# A nanobody against a DUF3887 domain-containing protein from Thalassotalea

This site asks a binder to cover hydrophobic side chains on a β-sheet while accommodating the acidic and basic residues around them. Burying a charge without a partner is costly, and either sign can meet its like here. The target is a DUF3887 domain-containing protein from Thalassotalea, and the binder is a nanobody (VHH). Every structure and binding judgment here comes from computation rather than experiment.

Target sequence: MLKRIFVLLPLILSSPFTFAEENEVSGSVVDIPLTNDAKVFSRYDDDFPAILTFFSQLSEAEIKSFYDEQLGAPVSSETVYGRLELKYSQDNKSFRVIIDSLQENHREVDVLVSE

Starting nanobody: QVQLVESGGGLVQAGGSLRLSCAASGRTLGKYLMGWFRQAQGKEREFVATIRWSDGSTYYTNSVKGRFTISRDDATNTVYLQMNSLKPEDTAIYYCAAAVVIGSRDYEPEDRYDYWGQGTQVTVSS

Predicted starting complex, target first:
Amino acid sequence: MLKRIFVLLPLILSSPFTFAEENEVSGSVVDIPLTNDAKVFSRYDDDFPAILTFFSQLSEAEIKSFYDEQLGAPVSSETVYGRLELKYSQDNKSFRVIIDSLQENHREVDVLVSE
Amino acid sequence: QVQLVESGGGLVQAGGSLRLSCAASGRTLGKYLMGWFRQAQGKEREFVATIRWSDGSTYYTNSVKGRFTISRDDATNTVYLQMNSLKPEDTAIYYCAAAVVIGSRDYEPEDRYDYWGQGTQVTVSS
């Protein structure tokens, strides 16, 4: 009676290669608050002066209320060249928030930060 | 911060040409709108031309269109104003200025320019 001998080869399991996710160090010099609906157009925040431009569908008043909550009461609030300009002071920085009402539900928001 | 130094001013006869240079010290200029302004004796300073550093978009006051050309050189951080067909009314101190770009605009009013050079005299004789 011939019985077939099964030779079990040892399966060498290599450890699953885990790619360590590369942690990018942010080059931003300041954390600029954005509204939840913000669509970023441009960002230059790797040195001062820093600027971030985004579009929003929020009203001018809603955007102002957002920055008042984030940055405190503004130092000034003026309409300049048909745009609302808000100035804040926080953490020894000057924030300039410029809100341009392009259409009823479409605003360009520029946040300029200086030391 | 950016520091600006103008050069290339001088005396030229009407119909002549000059090229002004503005050396910007330091950083990548990608966030700036660069401009030329001029001030004639006894007059308010006036806008001449701008260039958006990031994409090279230009804007000119009407009195210089077709005669003046603004340009930039990324390698040297320098803005130029090529002035052709010069007229006596082009006589002024010319200032280089920089503003942080506010949104998508090609032009900003003078009071948005936070960085100014010392100026260079251009004199156009008859």
């Amino acid at each position: 009676m011939l019985k077939r001998i099964f030779v079990l080869l040892p399966l060498i399991l290599s450890s699953p290669f885990t790619f360590a996710e590369e942690n990018e160090v942010s080059g931003s010099v300041v954390d600029i608050p954005l509204t939840n609906d913000a669509k970023v157009f441009s960002r230059y925040d790797d040195d001062f002066p820093a600027i971030l431009t985004f579009f929003s569908q929020l009203s001018e008043a809603e955007i102002k209320s957002f920055y008042d909550e984030q940055l405190g009461a503004p130092v000034s609030s003026e309409t300049v060249y048909g745009r609302l300009e808000l100035k804040y002071s926080q953490d020894n920085k000057s924030f300039r928030v410029i809100i341009d009402s392009l259409q009823e539900n479409h605003r360009e928001v520029d946040v300029l930060v200086s030391e | 911060q950016v520091q600006l130094v103008e050069s290339g001013g001088g005396l030229v006869q009407a119909g002549g040409s000059l090229r002004l240079s503005c050396a910007a010290s330091g950083r990548t200029l990608g966030k700036y709108l660069m401009g030329w302004f001029r001030q004639a004796q006894g007059k308010e300073r006036e806008f001449v031309a701008t260039i958006r550093w990031s994409d090279g978009s230009t804007y000119y006051t009407n009195s210089v269109k077709g005669r003046f050309t603004i340009s930039r050189d990324d390698a040297t951080n320098t803005v130029y104003l090529q002035m052709n067909s010069l007229k006596p009314e082009d006589t002024a101190i010319y200032y280089c200025a920089a503003a942080v770009v506010i949104g998508s605009r090609d032009y900003e009013p003078e009071d948005r320019y936070d960085y100014w050079g010392q100026g260079t005299q251009v004199t156009v004789s008859s």

Numbering is sequential along each chain, not by an antibody scheme. Target residues are always labelled as such, and all others are the binder's. The baseline is the best design so far.

At the start, CDR1 meets target Y44, D47 and P49. CDR3 crosses target I51, I98 and L112 and reaches target Y81, R83 and E85.

## T28N

T28N is predicted to bind more strongly than the starting design. In CDR1, T28 has no steady contact, whereas N28 rests against target Y44 and hydrogen-bonds to target D46 and D47. An amide suits these carboxylates, and its bonds plausibly outweigh the loss of R27's salt bridge to target D47 and K31's bond to that residue's backbone. The swap joins the baseline.

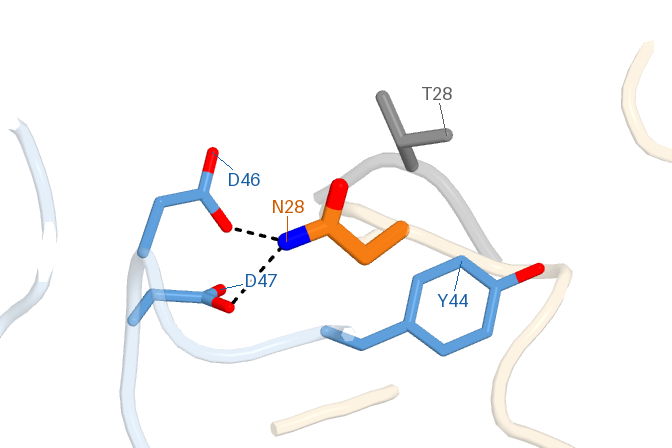
T28N beside target Y44, D46 and D47, with the old side chain gray, the new one orange and target residues blue. Here and below, any dashes link polar atoms that lie close in one sampled model; a bond that most other predictions lack is treated as absent in the text.

## Y32N

With Y32N, the binder is expected to bind far less tightly, and the swap is dropped. Y32 in CDR1 only grazes target P49, yet the variant has no reliable pose. That contact does not explain the loss, though the ring may support the binder's own loops.

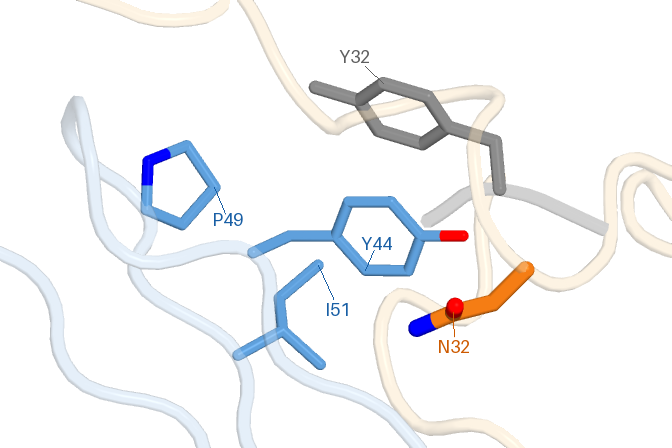
Y32N with target Y44, P49 and I51.

## G30T

Predicted binding deteriorates after G30T, so the baseline stands. G30 in CDR1 brushes target Y44, while threonine finds no lasting partner. Despite some gains elsewhere, N28 leaves target Y44 and framework Q1 loses its backbone bond to target F48, suggesting a less favorable seating.

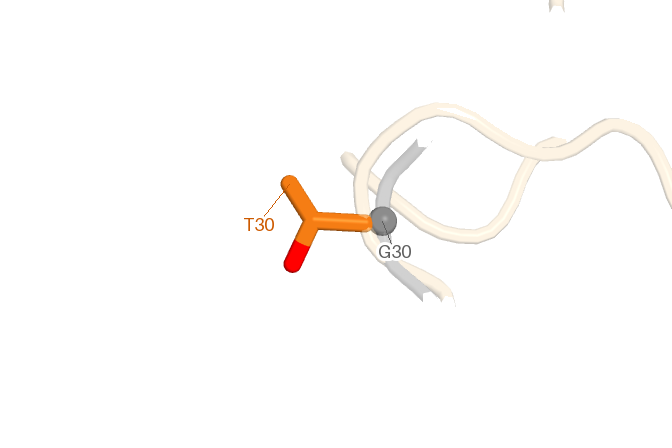
G30T, with the old binder laid onto the new pose and no target residue near enough to draw.

## R27E+Y32E+R112K

The computed verdict on R27E+Y32E+R112K is greatly reduced binding, and none of the swaps is kept. In the baseline, R27 in CDR1 pairs with target D46 and R112 in CDR3 with target E85. The variant cannot be placed confidently. Adding glutamates near an acidic loop may cause repulsion, and the Y32 ring is gone again, but these effects cannot be separated.

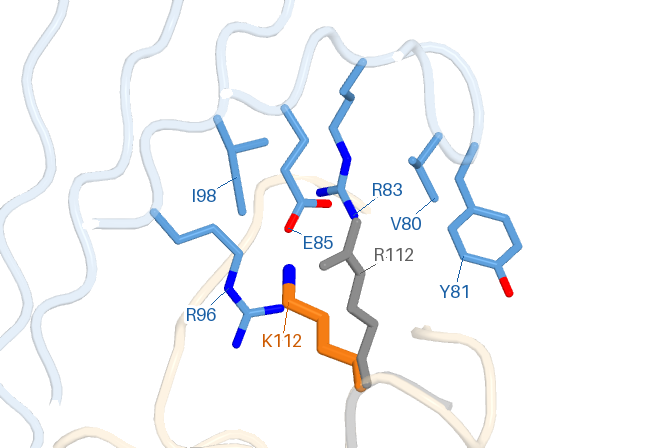
R112K laid onto the earlier design's pose, near target R83, E85 and R96.

## K31R+D111E+Y115G

K31R+D111E+Y115G is modelled as a worse binder and set aside. In CDR1, R31 retains lysine's packing against target Y44 and I51 but moves the salt bridge from target D47 to D46. In CDR3, E111 trades aspartate's hydrogen bond and packing with target Y81 for contact with target V80, and G115 loses a faint touch on target P49. No single swap can be blamed.

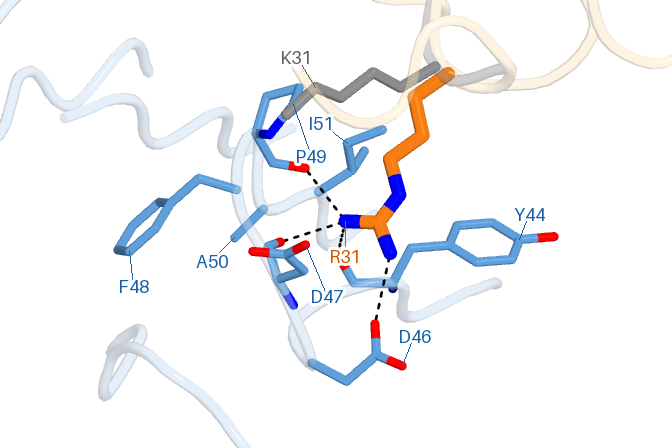
K31R with target Y44, D46, D47, P49 and I51, the old binder laid onto the new pose.

## D111H

Against the baseline, D111H is predicted to be much stronger. Aspartate engages only target Y81. Histidine lies against target V80 and Y81, hydrogen-bonds to target E85, and uses its backbone to bond to target R96. A ring that can donate a hydrogen bond likely suits this spot better than a carboxylate near another acid. R112 loses its salt bridge to target E85. The baseline becomes T28N+D111H.

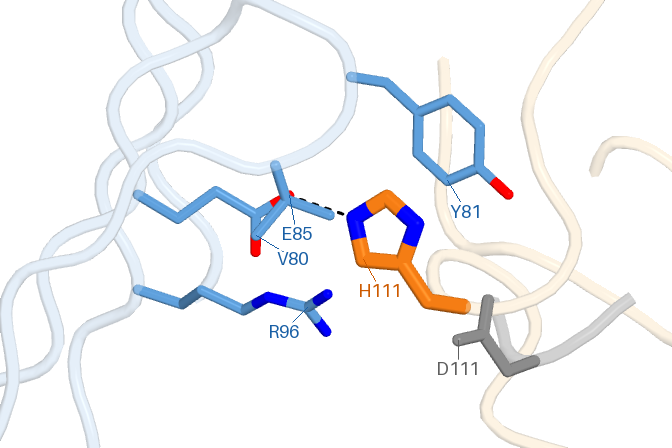
D111H with target V80, Y81, E85 and R96.

## G30Y

With G30Y, the modelled binder holds the target far less tightly, so glycine stays. The tyrosine gains no steady contact where glycine skimmed target Y44. K31 also comes off target Y44, and N28 loses its bond to target D46. The ring may displace CDR1 without earning anything itself.

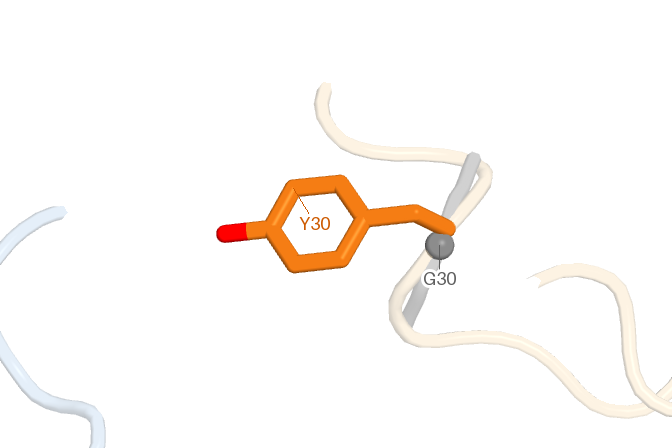
G30Y, with the old binder laid onto the new pose and no target residue within drawing range.

## R27H+G103H+P109V

Computed binding deteriorates sharply after R27H+G103H+P109V, and the variant is discarded. H27 gives up arginine's salt bridge to target D47. In CDR3, V109 meets target Y81 as proline does, and H103 replaces glycine's faint contacts with hydrogen bonds to target R83 and E108. However, I102 loses target S42, R43 and Y44, so the new bonds may come at the expense of the loop's fit.

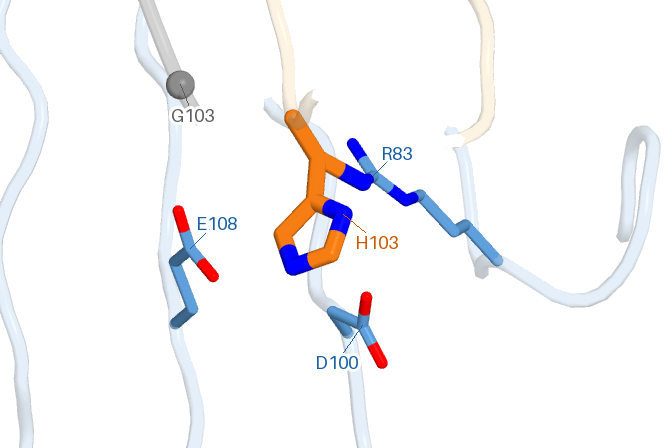
G103H with target R83, D100 and E108, the old binder laid onto the new pose.

## G30I+I102A+Y115F

The predicted verdict on G30I+I102A+Y115F is improved binding. I30 packs against target Y44, which glycine only grazes. A102 keeps isoleucine's contact with target Y44 and I51, adds target L52, and forms a backbone hydrogen bond to target S42. The G103 backbone also bonds to target T53, so the smaller side chain may let CDR3 settle closer to the sheet.

F115 has no steady contact, and N28 loses its bonds to target D46 and D47. Credit cannot be assigned to one swap, and all three enter the baseline.

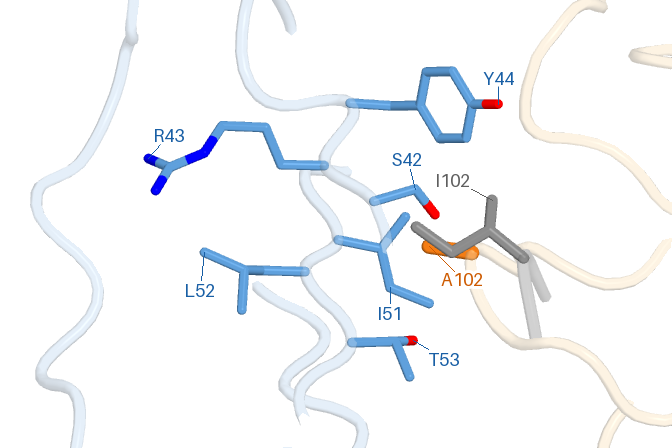
I102A with target S42, Y44, I51, L52 and T53.

## I30F+S54G+G103T

I30F+S54G+G103T is expected to be a much worse binder and is not kept. F30 still meets target Y44, while G54 in CDR2 loses serine's slight touch there. T103 lacks glycine's backbone bond to target T53, and V100 and S104 lose target L112 and F41, respectively. Crowding at position 103 is a plausible cause, though not an isolated one.

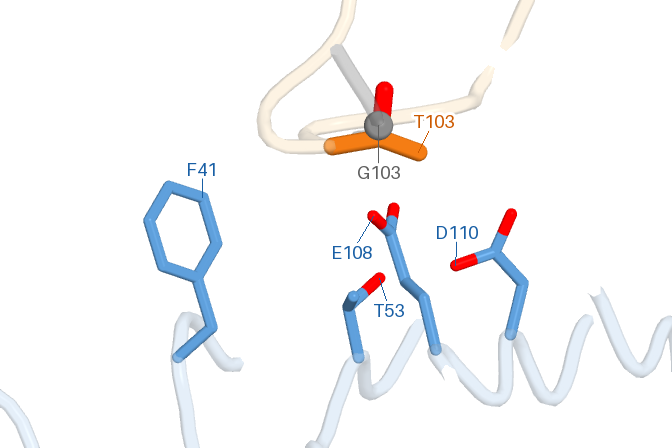
G103T with target F41, T53, E108 and D110.

## R112D

R112D computes as far weaker than the baseline, so arginine stays. Although close to target R83 and R96, R112 now lies on target I98 and pairs with target D110. Aspartate gains a salt bridge to target R83 but forfeits both contacts and sits near the acidic target E85. A102 also loses target S42 and Y44. Arginine's reach and pairing seem to matter more than the nearby positive charges.

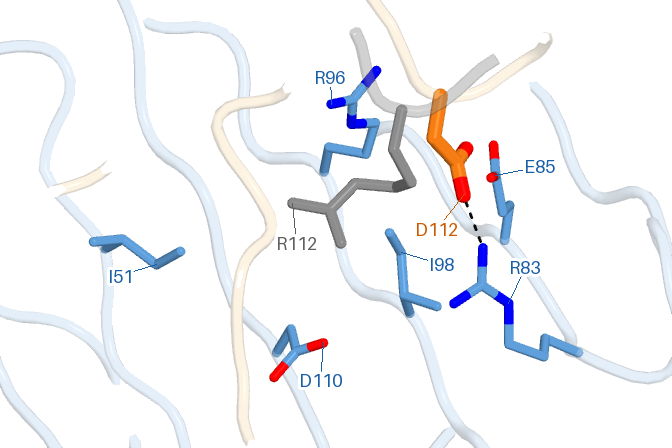
R112D with target R83, E85, R96, I98 and D110.

## S104E

With S104E, the binder is predicted to bind about as tightly, and the baseline is unchanged. This CDR3 position rests on target F41 with either side chain. Serine's backbone bond to target E108 disappears, perhaps offset by N28 regaining its bonds to target D46 and D47.

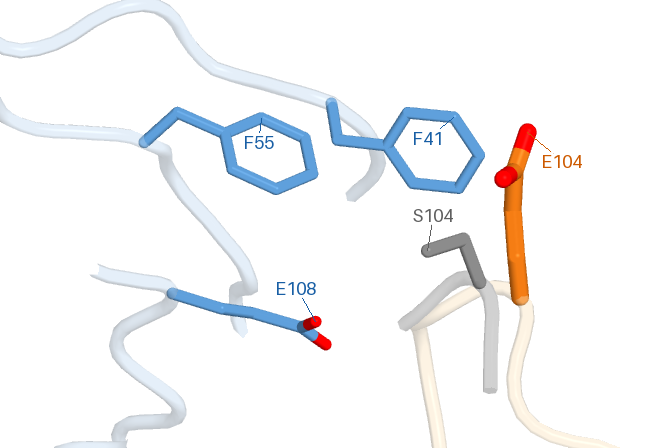
S104E with target F41, F55 and E108.

## V100Y+A102M+G103E

Modelled binding falls steeply after V100Y+A102M+G103E, and the swaps are dropped. Y100 meets target P49, I51 and L112 as valine does, but the pose shifts. M102 moves to target I98, D110 and L112, and the backbone at 103 bonds to target D110 instead of T53. The bond from position 102 to target S42 is lost. Together, the larger side chains probably prevent the loop's close fit.

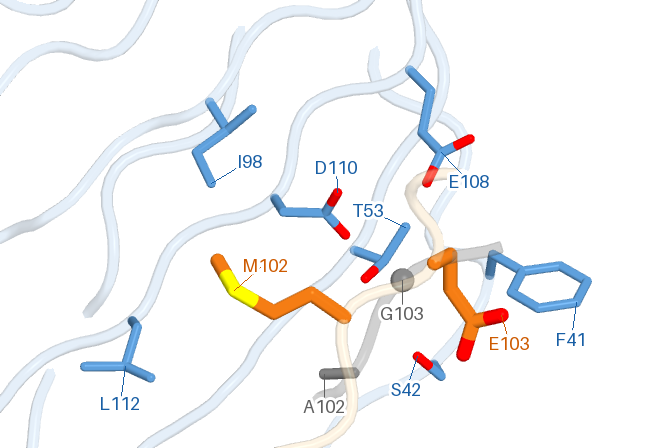
A102M+G103E with target F41, S42, T53, I98 and D110, the old binder laid onto the new pose.

## V101P

The computed verdict on V101P is severely reduced binding, and valine remains. V101 in CDR3 makes only glancing contact with target Y44 and I51, too little to explain why the variant has no dependable pose. Proline removes a backbone NH and restricts the chain, which may distort the loop.

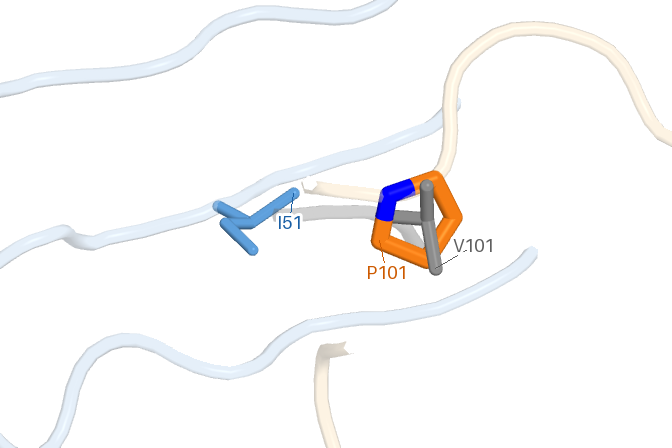
V101P beside target I51.

## R112Y

R112Y is predicted to be a far worse binder and is set aside. Tyrosine keeps contact with target I98, leans on target R83 and bonds to the backbone of target V80, but cannot replace the salt bridge to target D110. As with R112D, A102 loses target S42 and Y44, suggesting that arginine helps seat the rest of CDR3.

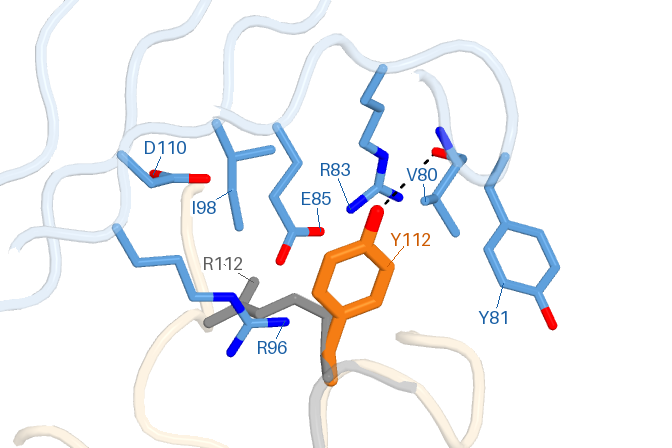
R112Y with target V80, R83, I98 and D110.

## S104M

S104M and the baseline are about equivalent in predicted binding, so serine stays. Like glutamate, methionine keeps the contact with target F41 without the backbone bond to target E108. The position appears tolerant of both length and polarity.

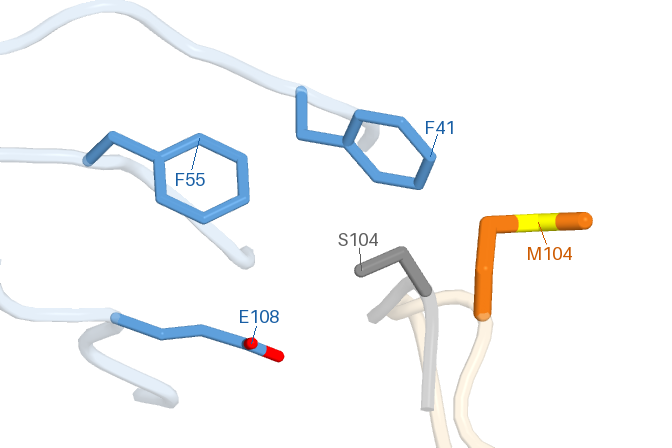
S104M with target F41, F55 and E108.

## P109K

With P109K, the binder is expected to bind much less tightly, and proline is retained. P109 sits against the ring of target Y81, whereas the lysine variant has no trustworthy pose. Lysine may loosen the loop and bring an unwelcome positive charge near target R83.

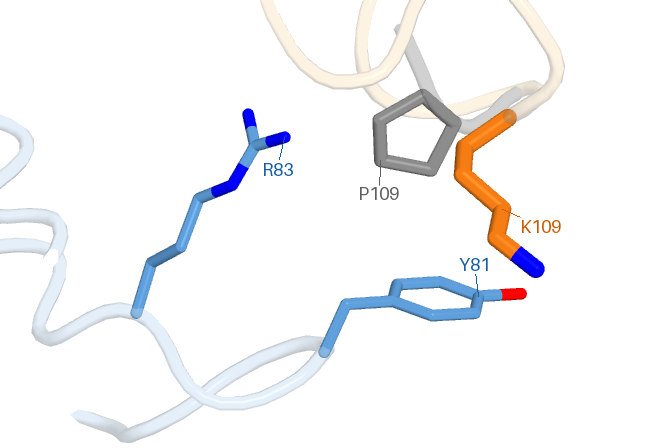
P109K laid onto the earlier design's pose, with target Y81 and R83.

## S54W

Predicted binding deteriorates after S54W, which is not kept. Serine lightly touches target Y44, while tryptophan finds no stable partner. N28 regains its hydrogen bonds, but S104 leaves target F41 and R105 no longer lies against target R83. The cost seems indirect, and the contacts do not settle its cause.

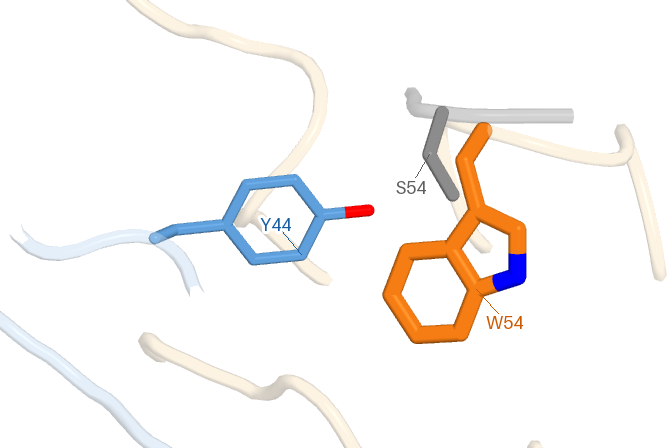
S54W beside target Y44.

## T28N+G30I+I102A+D111H+Y115F

The best design carries T28N+G30I+I102A+D111H+Y115F. It is predicted to bind far better than the start, with a confidently modelled interface.

Final nanobody: QVQLVESGGGLVQAGGSLRLSCAASGRNLIKYLMGWFRQAQGKEREFVATIRWSDGSTYYTNSVKGRFTISRDDATNTVYLQMNSLKPEDTAIYYCAAAVVAGSRDYEPEHRYDFWGQGTQVTVSS

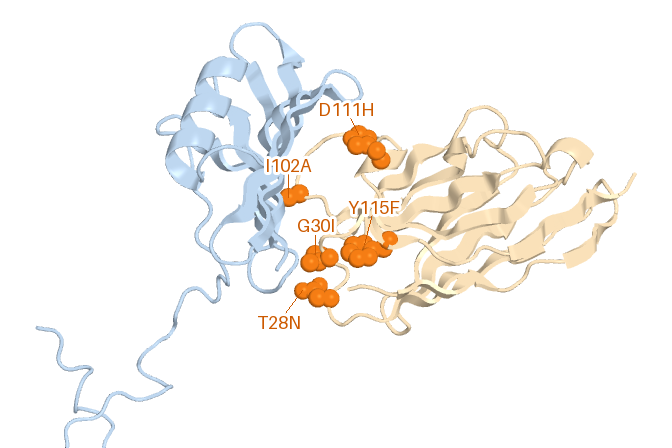
The whole final complex, with the target pale blue, the binder pale orange and side chains that differ from the start as orange spheres.

The predictions favor a compact CDR3 stretch against the sheet. V100 covers target P49, I51 and L112, while the small A102 and G103 offer their backbones to target S42 and T53. At target Y81, they favor proline at 109 and histidine at 111, whose bond to target E85 accompanies the clearest single-swap gain. Long cationic side chains suit the sheet's acids: R112 pairs with target D110, and R105, never varied, with target D100, E108 and D110.

In CDR1, I30 and K31 cover target Y44, and K31 pairs with target D47. N28 helps when introduced, although its hydrogen bonds are absent from the final model. Isoleucine at 30 is supported only in combination.

The predictions disfavor threonine or tyrosine at 30, tryptophan at 54, proline at 101, lysine at 109 and replacing R112. They also argue for keeping Y32 despite its scant contact, and against bulk at 103, though that is tested only alongside other swaps. Position 104, against target F41, shows the most room for variation.